# Fitting a nanobody to a RelE/ParE family toxin

A surface that mixes exposed backbone, charged groups and hydrophobic side chains poses an awkward problem: a binder must cover the greasy parts without leaving polar groups buried and unpaired. Our target, a type II toxin-antitoxin system RelE/ParE family toxin from Pseudomonadota, presents such a patch of strands and loops. All structures and binding effects here come from prediction, not measurement.

Target sequence: MTLEPVSGAAKRAFDKLPKDAKEDFAKALQDVMNGRTPSMDFNPLNDLGKGIKGVIELKINGSPAYRTVYVAKFNNKVYLLHAFTKTTNGVDKQAMSVVVKRYKEIPK

Starting nanobody: QVQLVESGGGLVRTGGSLRLSCAASGSLSSDHVMKWYRQAPGLQREWIATINPKGTVNYASSVEGRFTGSRENEETVYLYLNNLEPEDTAVYYCEVVDFEESKQYWGQGTQVTVSS

Folding the sequences together gives this model.
Amino acid sequence: MTLEPVSGAAKRAFDKLPKDAKEDFAKALQDVMNGRTPSMDFNPLNDLGKGIKGVIELKINGSPAYRTVYVAKFNNKVYLLHAFTKTTNGVDKQAMSVVVKRYKEIPK
Amino acid sequence: QVQLVESGGGLVRTGGSLRLSCAASGSLSSDHVMKWYRQAPGLQREWIATINPKGTVNYASSVEGRFTGSRENEETVYLYLNNLEPEDTAVYYCEVVDFEESKQYWGQGTQVTVSS
Repeated sequence: MTLEPVSGAAKRAFDKLPKDAKEDFAKALQDVMNGRTPSMDFNPLNDLGKGIKGVIELKINGSPAYRTVYVAKFNNKVYLLHAFTKTTNGVDKQAMSVVVKRYKEIPK
Repeated sequence: QVQLVESGGGLVRTGGSLRLSCAASGSLSSDHVMKWYRQAPGLQREWIATINPKGTVNYASSVEGRFTGSRENEETVYLYLNNLEPEDTAVYYCEVVDFEESKQYWGQGTQVTVSS
């Protein structure tokens, strides 16, 4: 599989992360591109709306915490949807709204 | 529906060892992964290890070298806790992630207590 940001906005969101976070996420995304399990913590994202499945959130915990969101089930590609600094302890509704929007932008 | 049962927790002294087990039952995809977490009192849940279908394990840096994960089969994994310290005291949880359904399932946890 190859890695592709779904849009320029998705790429910019990832590029805003600190260098160390980007390096850790890049290593985990490389595992996914090679059909392996990510070498960091991750969760599937549920409850994103009808027909939205296979969305994975990679997790860097700490203060601050970071997230990168991808889907790897279309066109033999890993689509990067979003990346952000986690500022809340619960569901980040704004970030999830972005994920849902960009999921719909994936070419099919 | 998937059910997870952790076992093997208990009280041990500093420097001791334990083996935790997690058994999954129900309908799971063949590509599911099984994960270990722990939660100490007053702290957020901490990821420890991910065990893929082939038995390859990724570890958090905080436990690498002391804890060893293994997979017996598609439904059962272990976590070997070695050289335990009081800060390893926590409830240890198993999680299963089903990629096809974008679902995760949690066990109820098993308590590990390390006395000085």

Numbering runs sequentially along each chain, without an antibody scheme, and residues are the nanobody's unless marked as the target's.

Initially, Lys35 in CDR1 forms a salt bridge with target Asp41, which framework residues Tyr37 and Trp47 also contact. CDR2 meets target Pro38, Ser39 and Phe42, while CDR3 reaches target Phe42, Pro44, Gly54 and Ile56. Each round modifies the best design so far, the parent sequence.

## Round 1: Asn52Ser

Consider Asn52Ser. Does it raise, lower or preserve binding?

Result: It raises predicted binding and is kept. Both side chains only graze target Thr37 from CDR2, so the contacts don't explain the gain.

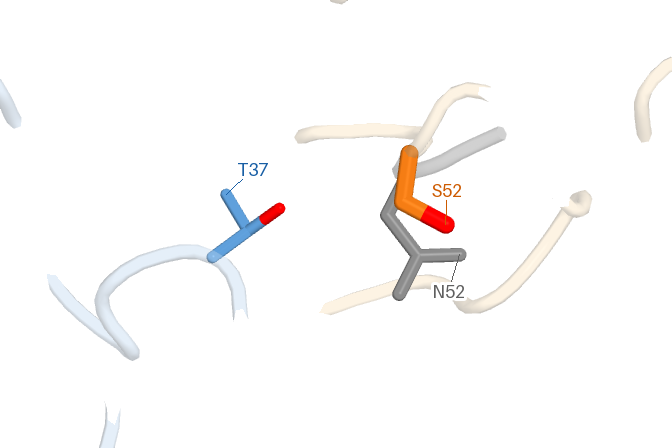
Asn52Ser beside target Thr37, with the old side chain gray, the new one orange and the target blue. The close-ups each come from a single predicted structure, whose polar contacts are dashed; the text counts only contacts that most of the models share.

## Round 2: Asn58Asp/Glu101Trp

Should Asn58Asp/Glu101Trp be avoided?

Result: Yes, predicted binding drops sharply. Asn58 in CDR2 hydrogen-bonds to the backbone of target Pro38, and aspartate cannot donate that bond. Tryptophan adds bulk where Glu101 brushes target Lys53. With no reliable model of the complex, either could be responsible.

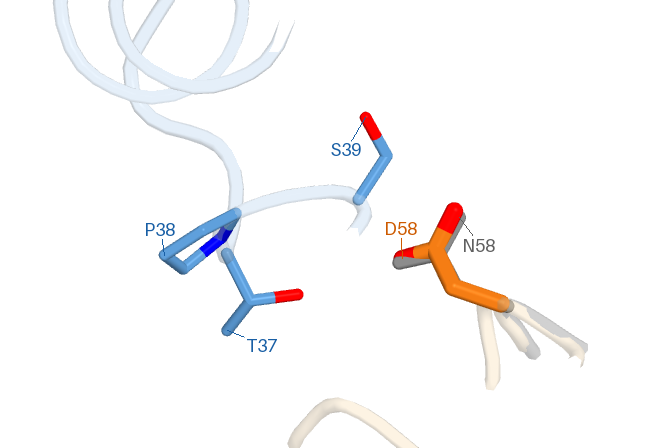
Asn58Asp with target Thr37, Pro38 and Ser39.

## Round 3: Ser52Gly/Ser102Ile

What happens to affinity with Ser52Gly/Ser102Ile?

Result: Predicted affinity falls steeply, and the binder's placement becomes uncertain. Ser102 in CDR3 rests against target Lys53 and bonds through its backbone to target Asn46. Isoleucine may crowd that spot, or glycine may loosen CDR2.

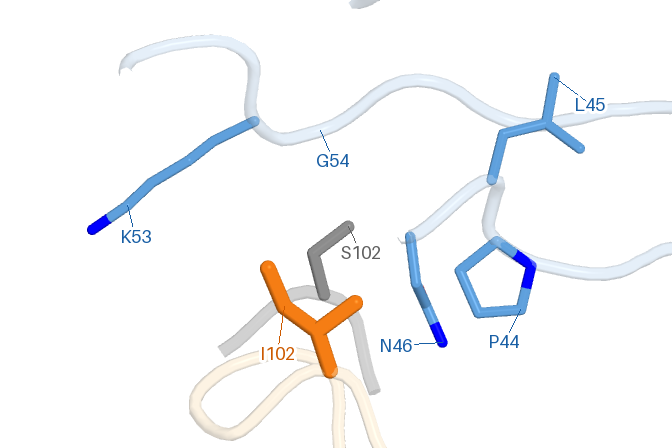
Ser102Ile with target Asn46, Lys53 and Gly54.

## Round 4: Glu95Asp/Ser102Val

Does Glu95Asp/Ser102Val raise, lower or preserve binding?

Result: It greatly lowers computed binding. Val102 sits against target Pro44 and Asn46 but lacks the backbone hydrogen bond, while the shorter Asp95 loses a faint contact with target Asn43. New bonds from Lys35 and Gln104 to target Asn43 don't compensate.

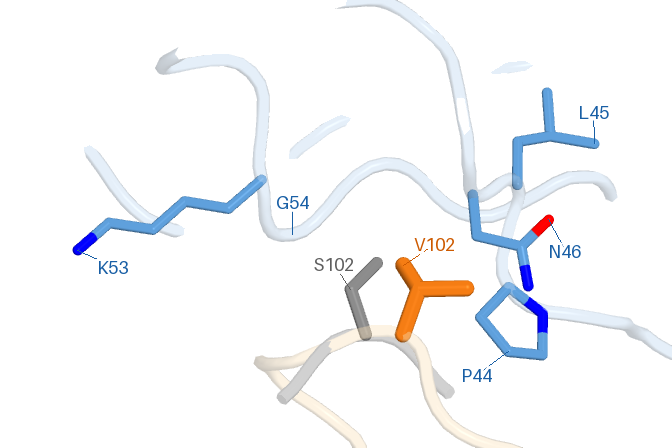
Ser102Val with target Pro44, Asn46 and Lys53.

## Round 5: Asn58Asp/Ser102Asp

Is Asn58Asp/Ser102Asp a pair to avoid?

Result: Yes, expected binding is much weaker, with no dependable bound arrangement. Both parent residues make hydrogen bonds to the target, and charges may be costly to bury in their places. Neither replacement is tested alone.

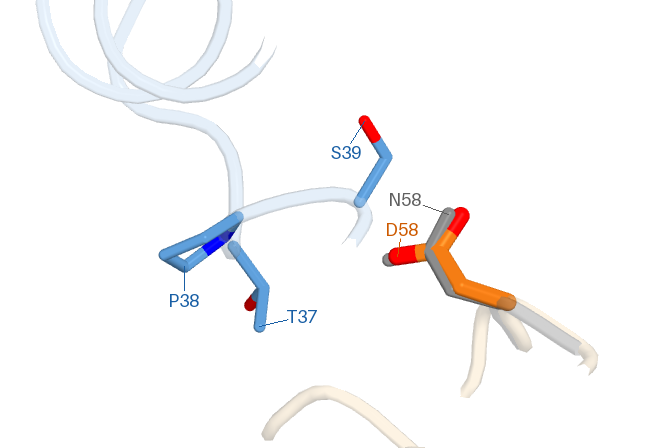
Asn58Asp overlaid on the parent's pose, near target Pro38 and Ser39.

## Round 6: Phe99Leu/Gln104Asn

How does affinity respond to Phe99Leu/Gln104Asn?

Result: Predicted affinity rises, and both CDR3 replacements join the parent sequence. Asn104 stays against target Pro44 and adds a hydrogen bond to target Asn46. Leu99 touches target Phe42 and Ile56 more lightly than phenylalanine, while Val33 now meets target Thr37. The new contacts may outweigh the looser packing.

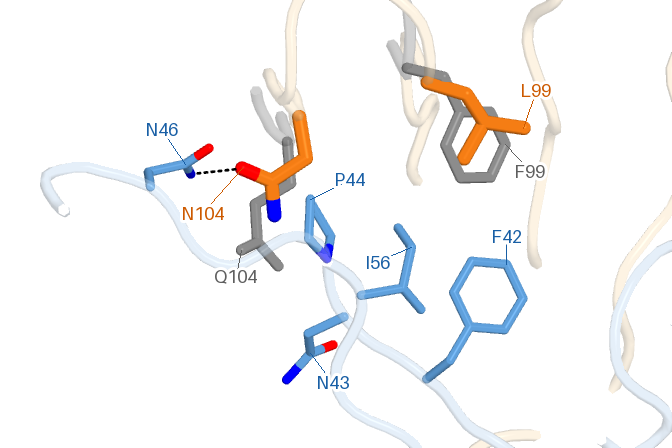
Phe99Leu/Gln104Asn with target Phe42, Pro44, Asn46 and Ile56.

## Round 7: Thr50Ile/Val97Thr

Consider Thr50Ile/Val97Thr. Does binding rise, fall or hold?

Result: Modelled binding falls. Ile50 in CDR2 adds contact with target Met40, and Thr97 in CDR3 with target Phe42. However, the Lys35 salt bridge disappears, as do hydrogen bonds to target Pro38 and Asn46, apparently a poor trade.

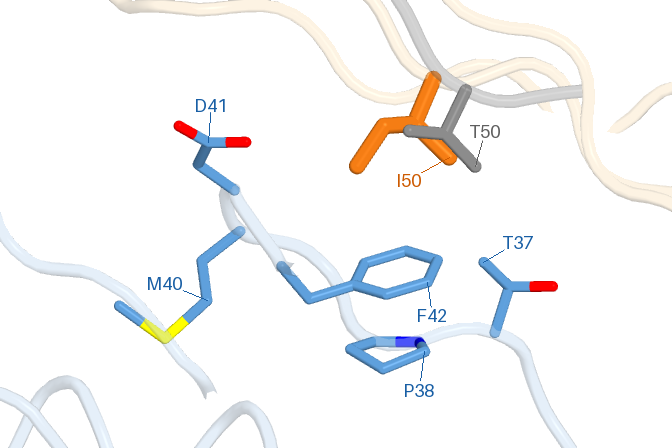
Thr50Ile with target Met40, Asp41 and Phe42.

## Round 8: Lys35Phe/Asn104Met

Should Lys35Phe/Asn104Met be avoided?

Result: Yes, predicted binding plunges, leaving no trustworthy structure. Lys35 pairs with target Asp41 and bonds to the backbone of target Phe42, while Asn104 bonds to target Asn46. Hydrophobic side chains cannot reproduce those interactions.

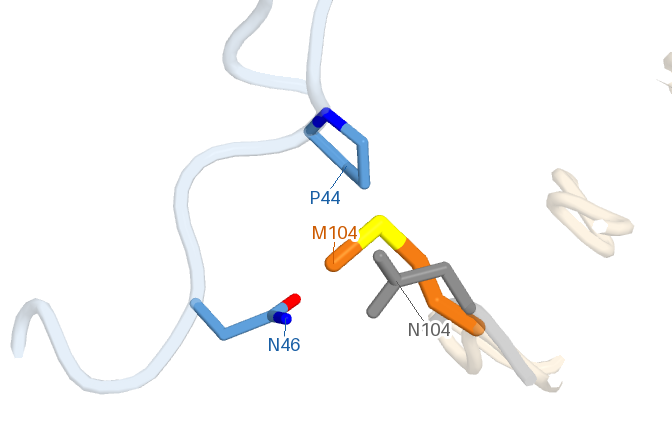
Asn104Met overlaid on the parent's pose, near target Pro44 and Asn46.

## Round 9: Val33Ile/Glu100Leu

What happens to affinity with Val33Ile/Glu100Leu?

Result: Computed affinity falls. Residue 33 in CDR1 switches from target Thr37 to target Phe42, where Lys35 loses its packing, suggesting competition for space. Leu100, like the glutamate, only skims target Lys53.

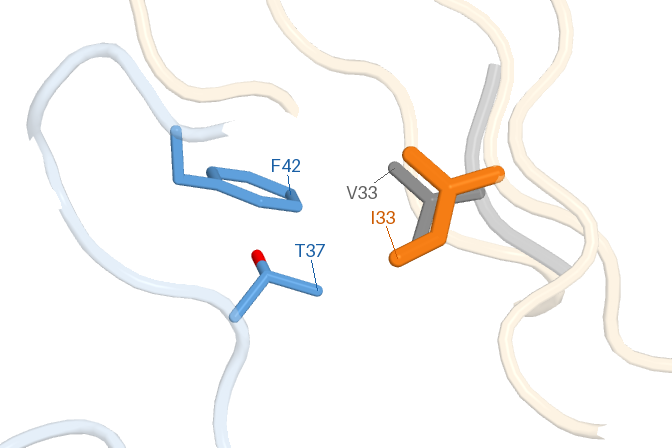
Val33Ile with target Thr37 and Phe42.

## Round 10: Asn58Phe/Val97Ile/Glu100Leu

Does Asn58Phe/Val97Ile/Glu100Leu raise, lower or preserve binding?

Result: It lowers predicted binding. Phe58 covers target Thr37 and Ser39 but forfeits the bond to target Pro38. Ile97 and Val33 reach target Phe42 as Lys35 and Thr50 stop packing there. A new backbone bond between Leu100 and target Gly54 doesn't rescue the combination.

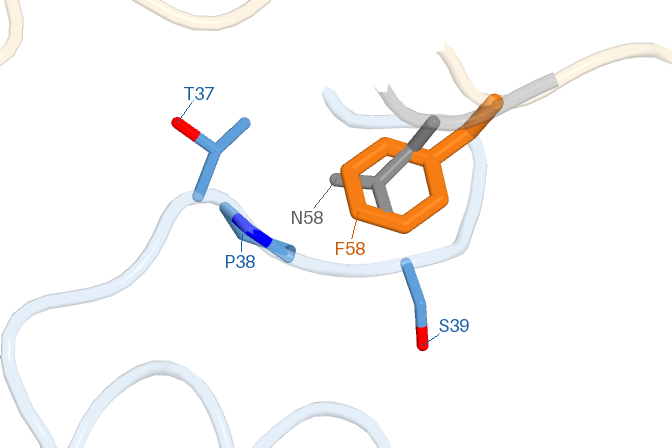
Asn58Phe with target Thr37, Pro38 and Ser39.

## Round 11: Val33Thr/Glu100Leu/Glu101Met

Is Val33Thr/Glu100Leu/Glu101Met one to avoid?

Result: Yes, expected binding drops heavily, and the complex cannot be modelled with confidence. Glu101 forms a salt bridge with target Lys53 in the parent sequence, which methionine cannot do. Making residue 33 polar against target Thr37 may also contribute.

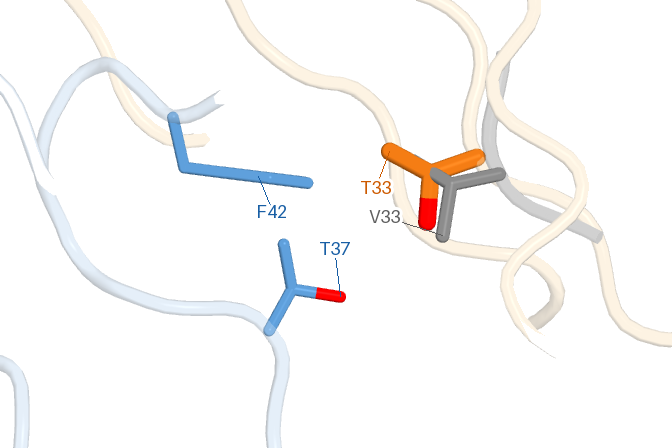
Val33Thr with target Thr37 and Phe42.

## Round 12: Lys35Ile

What does Lys35Ile alone do to affinity?

Result: Predicted affinity falls sharply, with no convincing placement on the target. This isolates the lysine's importance, probably because its amino group satisfies both target Asp41 and the backbone of target Phe42.

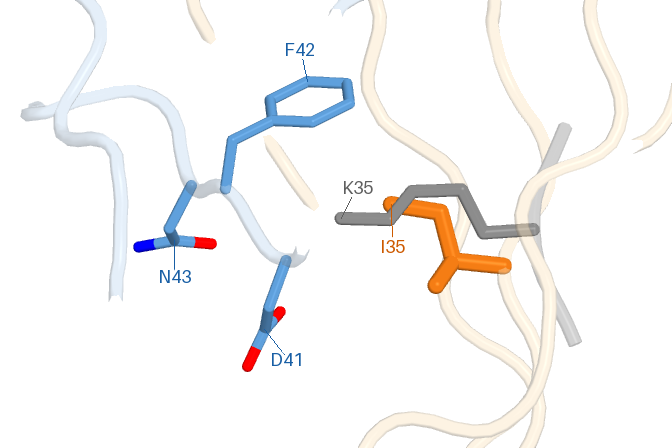
Lys35Ile with target Asp41, Phe42 and Asn43.

## Round 13: Leu28Ile/Lys103Ile

Consider Leu28Ile/Lys103Ile. Does binding rise, fall or hold?

Result: Modelled binding rises, and both replacements carry forward. Residue 28 in CDR1 makes no lasting target contact, while residue 103 trades a glancing touch on target Asn46 for one on target Pro44. Neighboring Ser102 leaves target Lys53 and regains its backbone bond to target Asn46, so the benefit may be indirect.

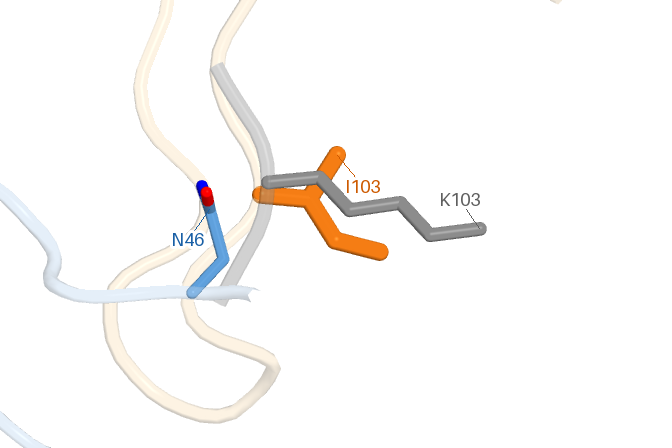
Lys103Ile with target Asn46.

## Round 14: Ser102Tyr

Should Ser102Tyr be avoided?

Result: Yes, predicted binding drops. Tyrosine reaches target Ile56 but gives up hydrogen bonds to target Asn46 and the backbone of target Gly54 and Val55. Packing elsewhere suffers too. Serine's small size and hydroxyl seem to suit this spot.

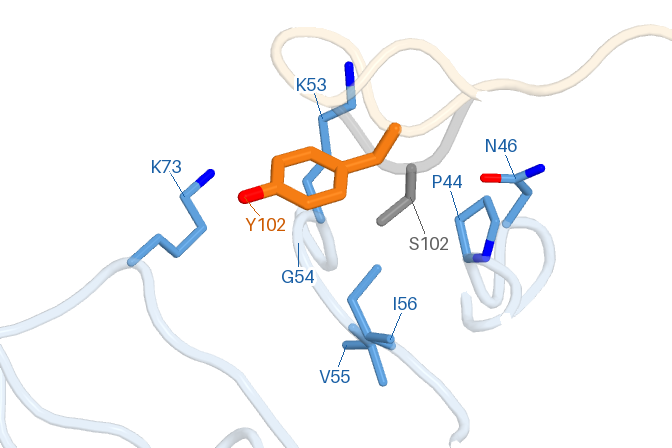
Ser102Tyr with target Asn46, Gly54, Val55 and Ile56.

## Round 15: Val97Ile

What happens to affinity with Val97Ile alone?

Result: Computed affinity falls. Isoleucine keeps contact with target Pro44 and adds target Phe42, but Lys35 no longer packs on that residue, and Glu100 loses its backbone bond to target Gly54. The extra carbon seems to disturb its neighbors.

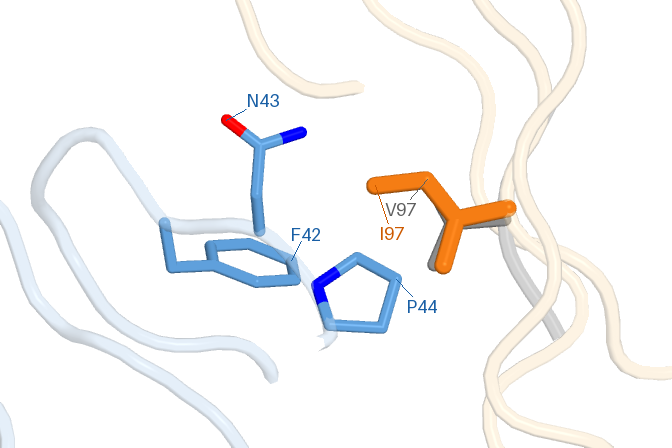
Val97Ile with target Phe42, Asn43 and Pro44.

## Round 16: Ile28Leu/Pro53Leu/Glu101Arg

Does Ile28Leu/Pro53Leu/Glu101Arg raise, lower or preserve binding?

Result: It greatly lowers predicted binding. Reversing the charge at 101 removes the salt bridge with target Lys53, a plausible cause. Replacing the binder's Pro53 could also reshape CDR2. None of the new residues holds a target contact, and Val33 and Leu99 lose their packing.

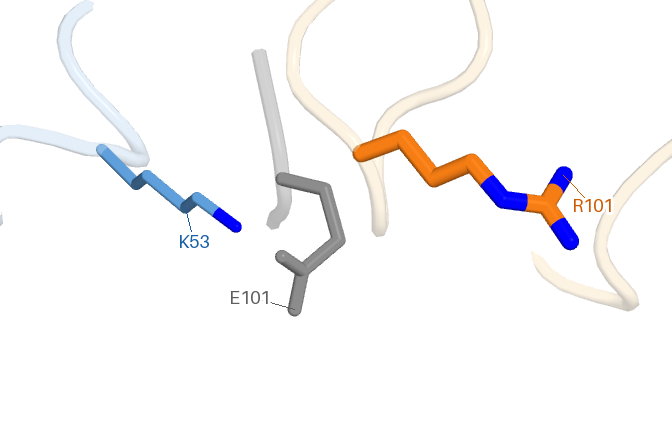
Glu101Arg with target Lys53.

## Round 17: His32Met/Asn58Tyr/Leu99Met

Should His32Met/Asn58Tyr/Leu99Met be avoided?

Result: No, it boosts predicted binding and becomes the parent sequence. Asn58, by now only resting on target Ser39, gives way to a ring that also covers target Thr37 and Pro38. Flexible Met99 retains target Phe42 and Ile56 and adds target Pro38, while residue 32 has no steady contact. Broader coverage may outweigh packing lost by Tyr37 and Thr50, though no single replacement can be credited.

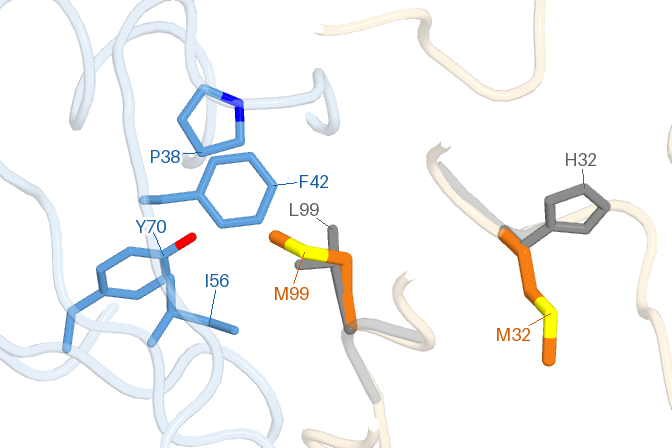
Leu99Met and His32Met with target Pro38, Phe42, Ile56 and Tyr70.

## Round 18: Lys35Tyr/Ser52Ala

How does affinity respond to Lys35Tyr/Ser52Ala?

Result: Expected affinity falls steeply, and no reliable complex emerges. Ser52 only brushes target Thr37, so losing the lysine's salt bridge to target Asp41 is the likelier cause.

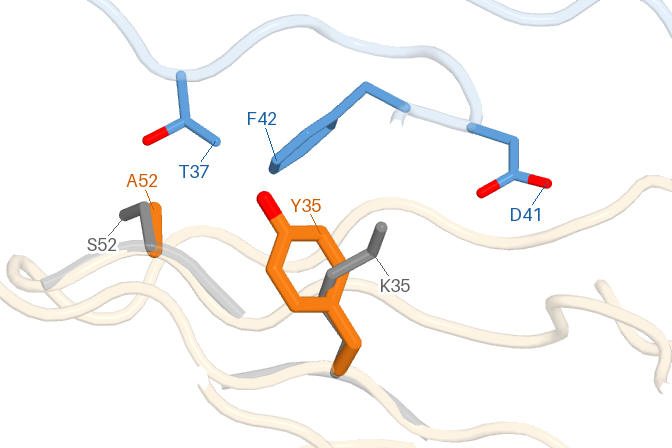
Lys35Tyr/Ser52Ala overlaid on the parent's pose, near target Thr37, Asp41 and Phe42.

## What this target wants

The best design comes from round 17 and carries Leu28Ile/His32Met/Asn52Ser/Asn58Tyr/Phe99Met/Lys103Ile/Gln104Asn. It is predicted to bind far better than the start, with a confidently modelled interface.

Final sequence: QVQLVESGGGLVRTGGSLRLSCAASGSISSDMVMKWYRQAPGLQREWIATISPKGTVYYASSVEGRFTGSRENEETVYLYLNNLEPEDTAVYYCEVVDMEESINYWGQGTQVTVSS

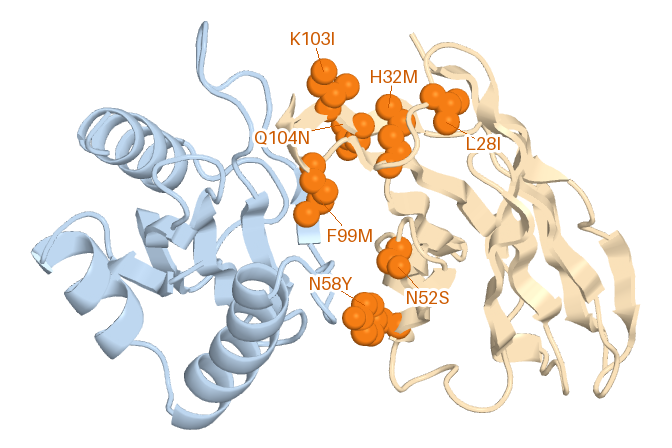
The final complex, with the target pale blue, the binder pale orange and changed side chains as orange spheres.

The predictions favor complementary charges: Lys35 facing target Asp41, supported by Tyr37 and Trp47, and probably Glu101 facing target Lys53. They also favor short polar side chains in CDR3, with Ser102 bonding to the target's backbone and Asn104 to target Asn46.

Around these, they favor valines at 33 and 97 against target Thr37 and Pro44. Tyr58 and Met99 extend coverage around target Pro38, although their support comes from a combined change.

The models argue against hydrophobic or aromatic residues at 35, larger residues at 102, aspartate at 58 and losing the acid at 101, the last two tested only in combinations. They also discourage extra bulk near target Phe42 when it disturbs Lys35.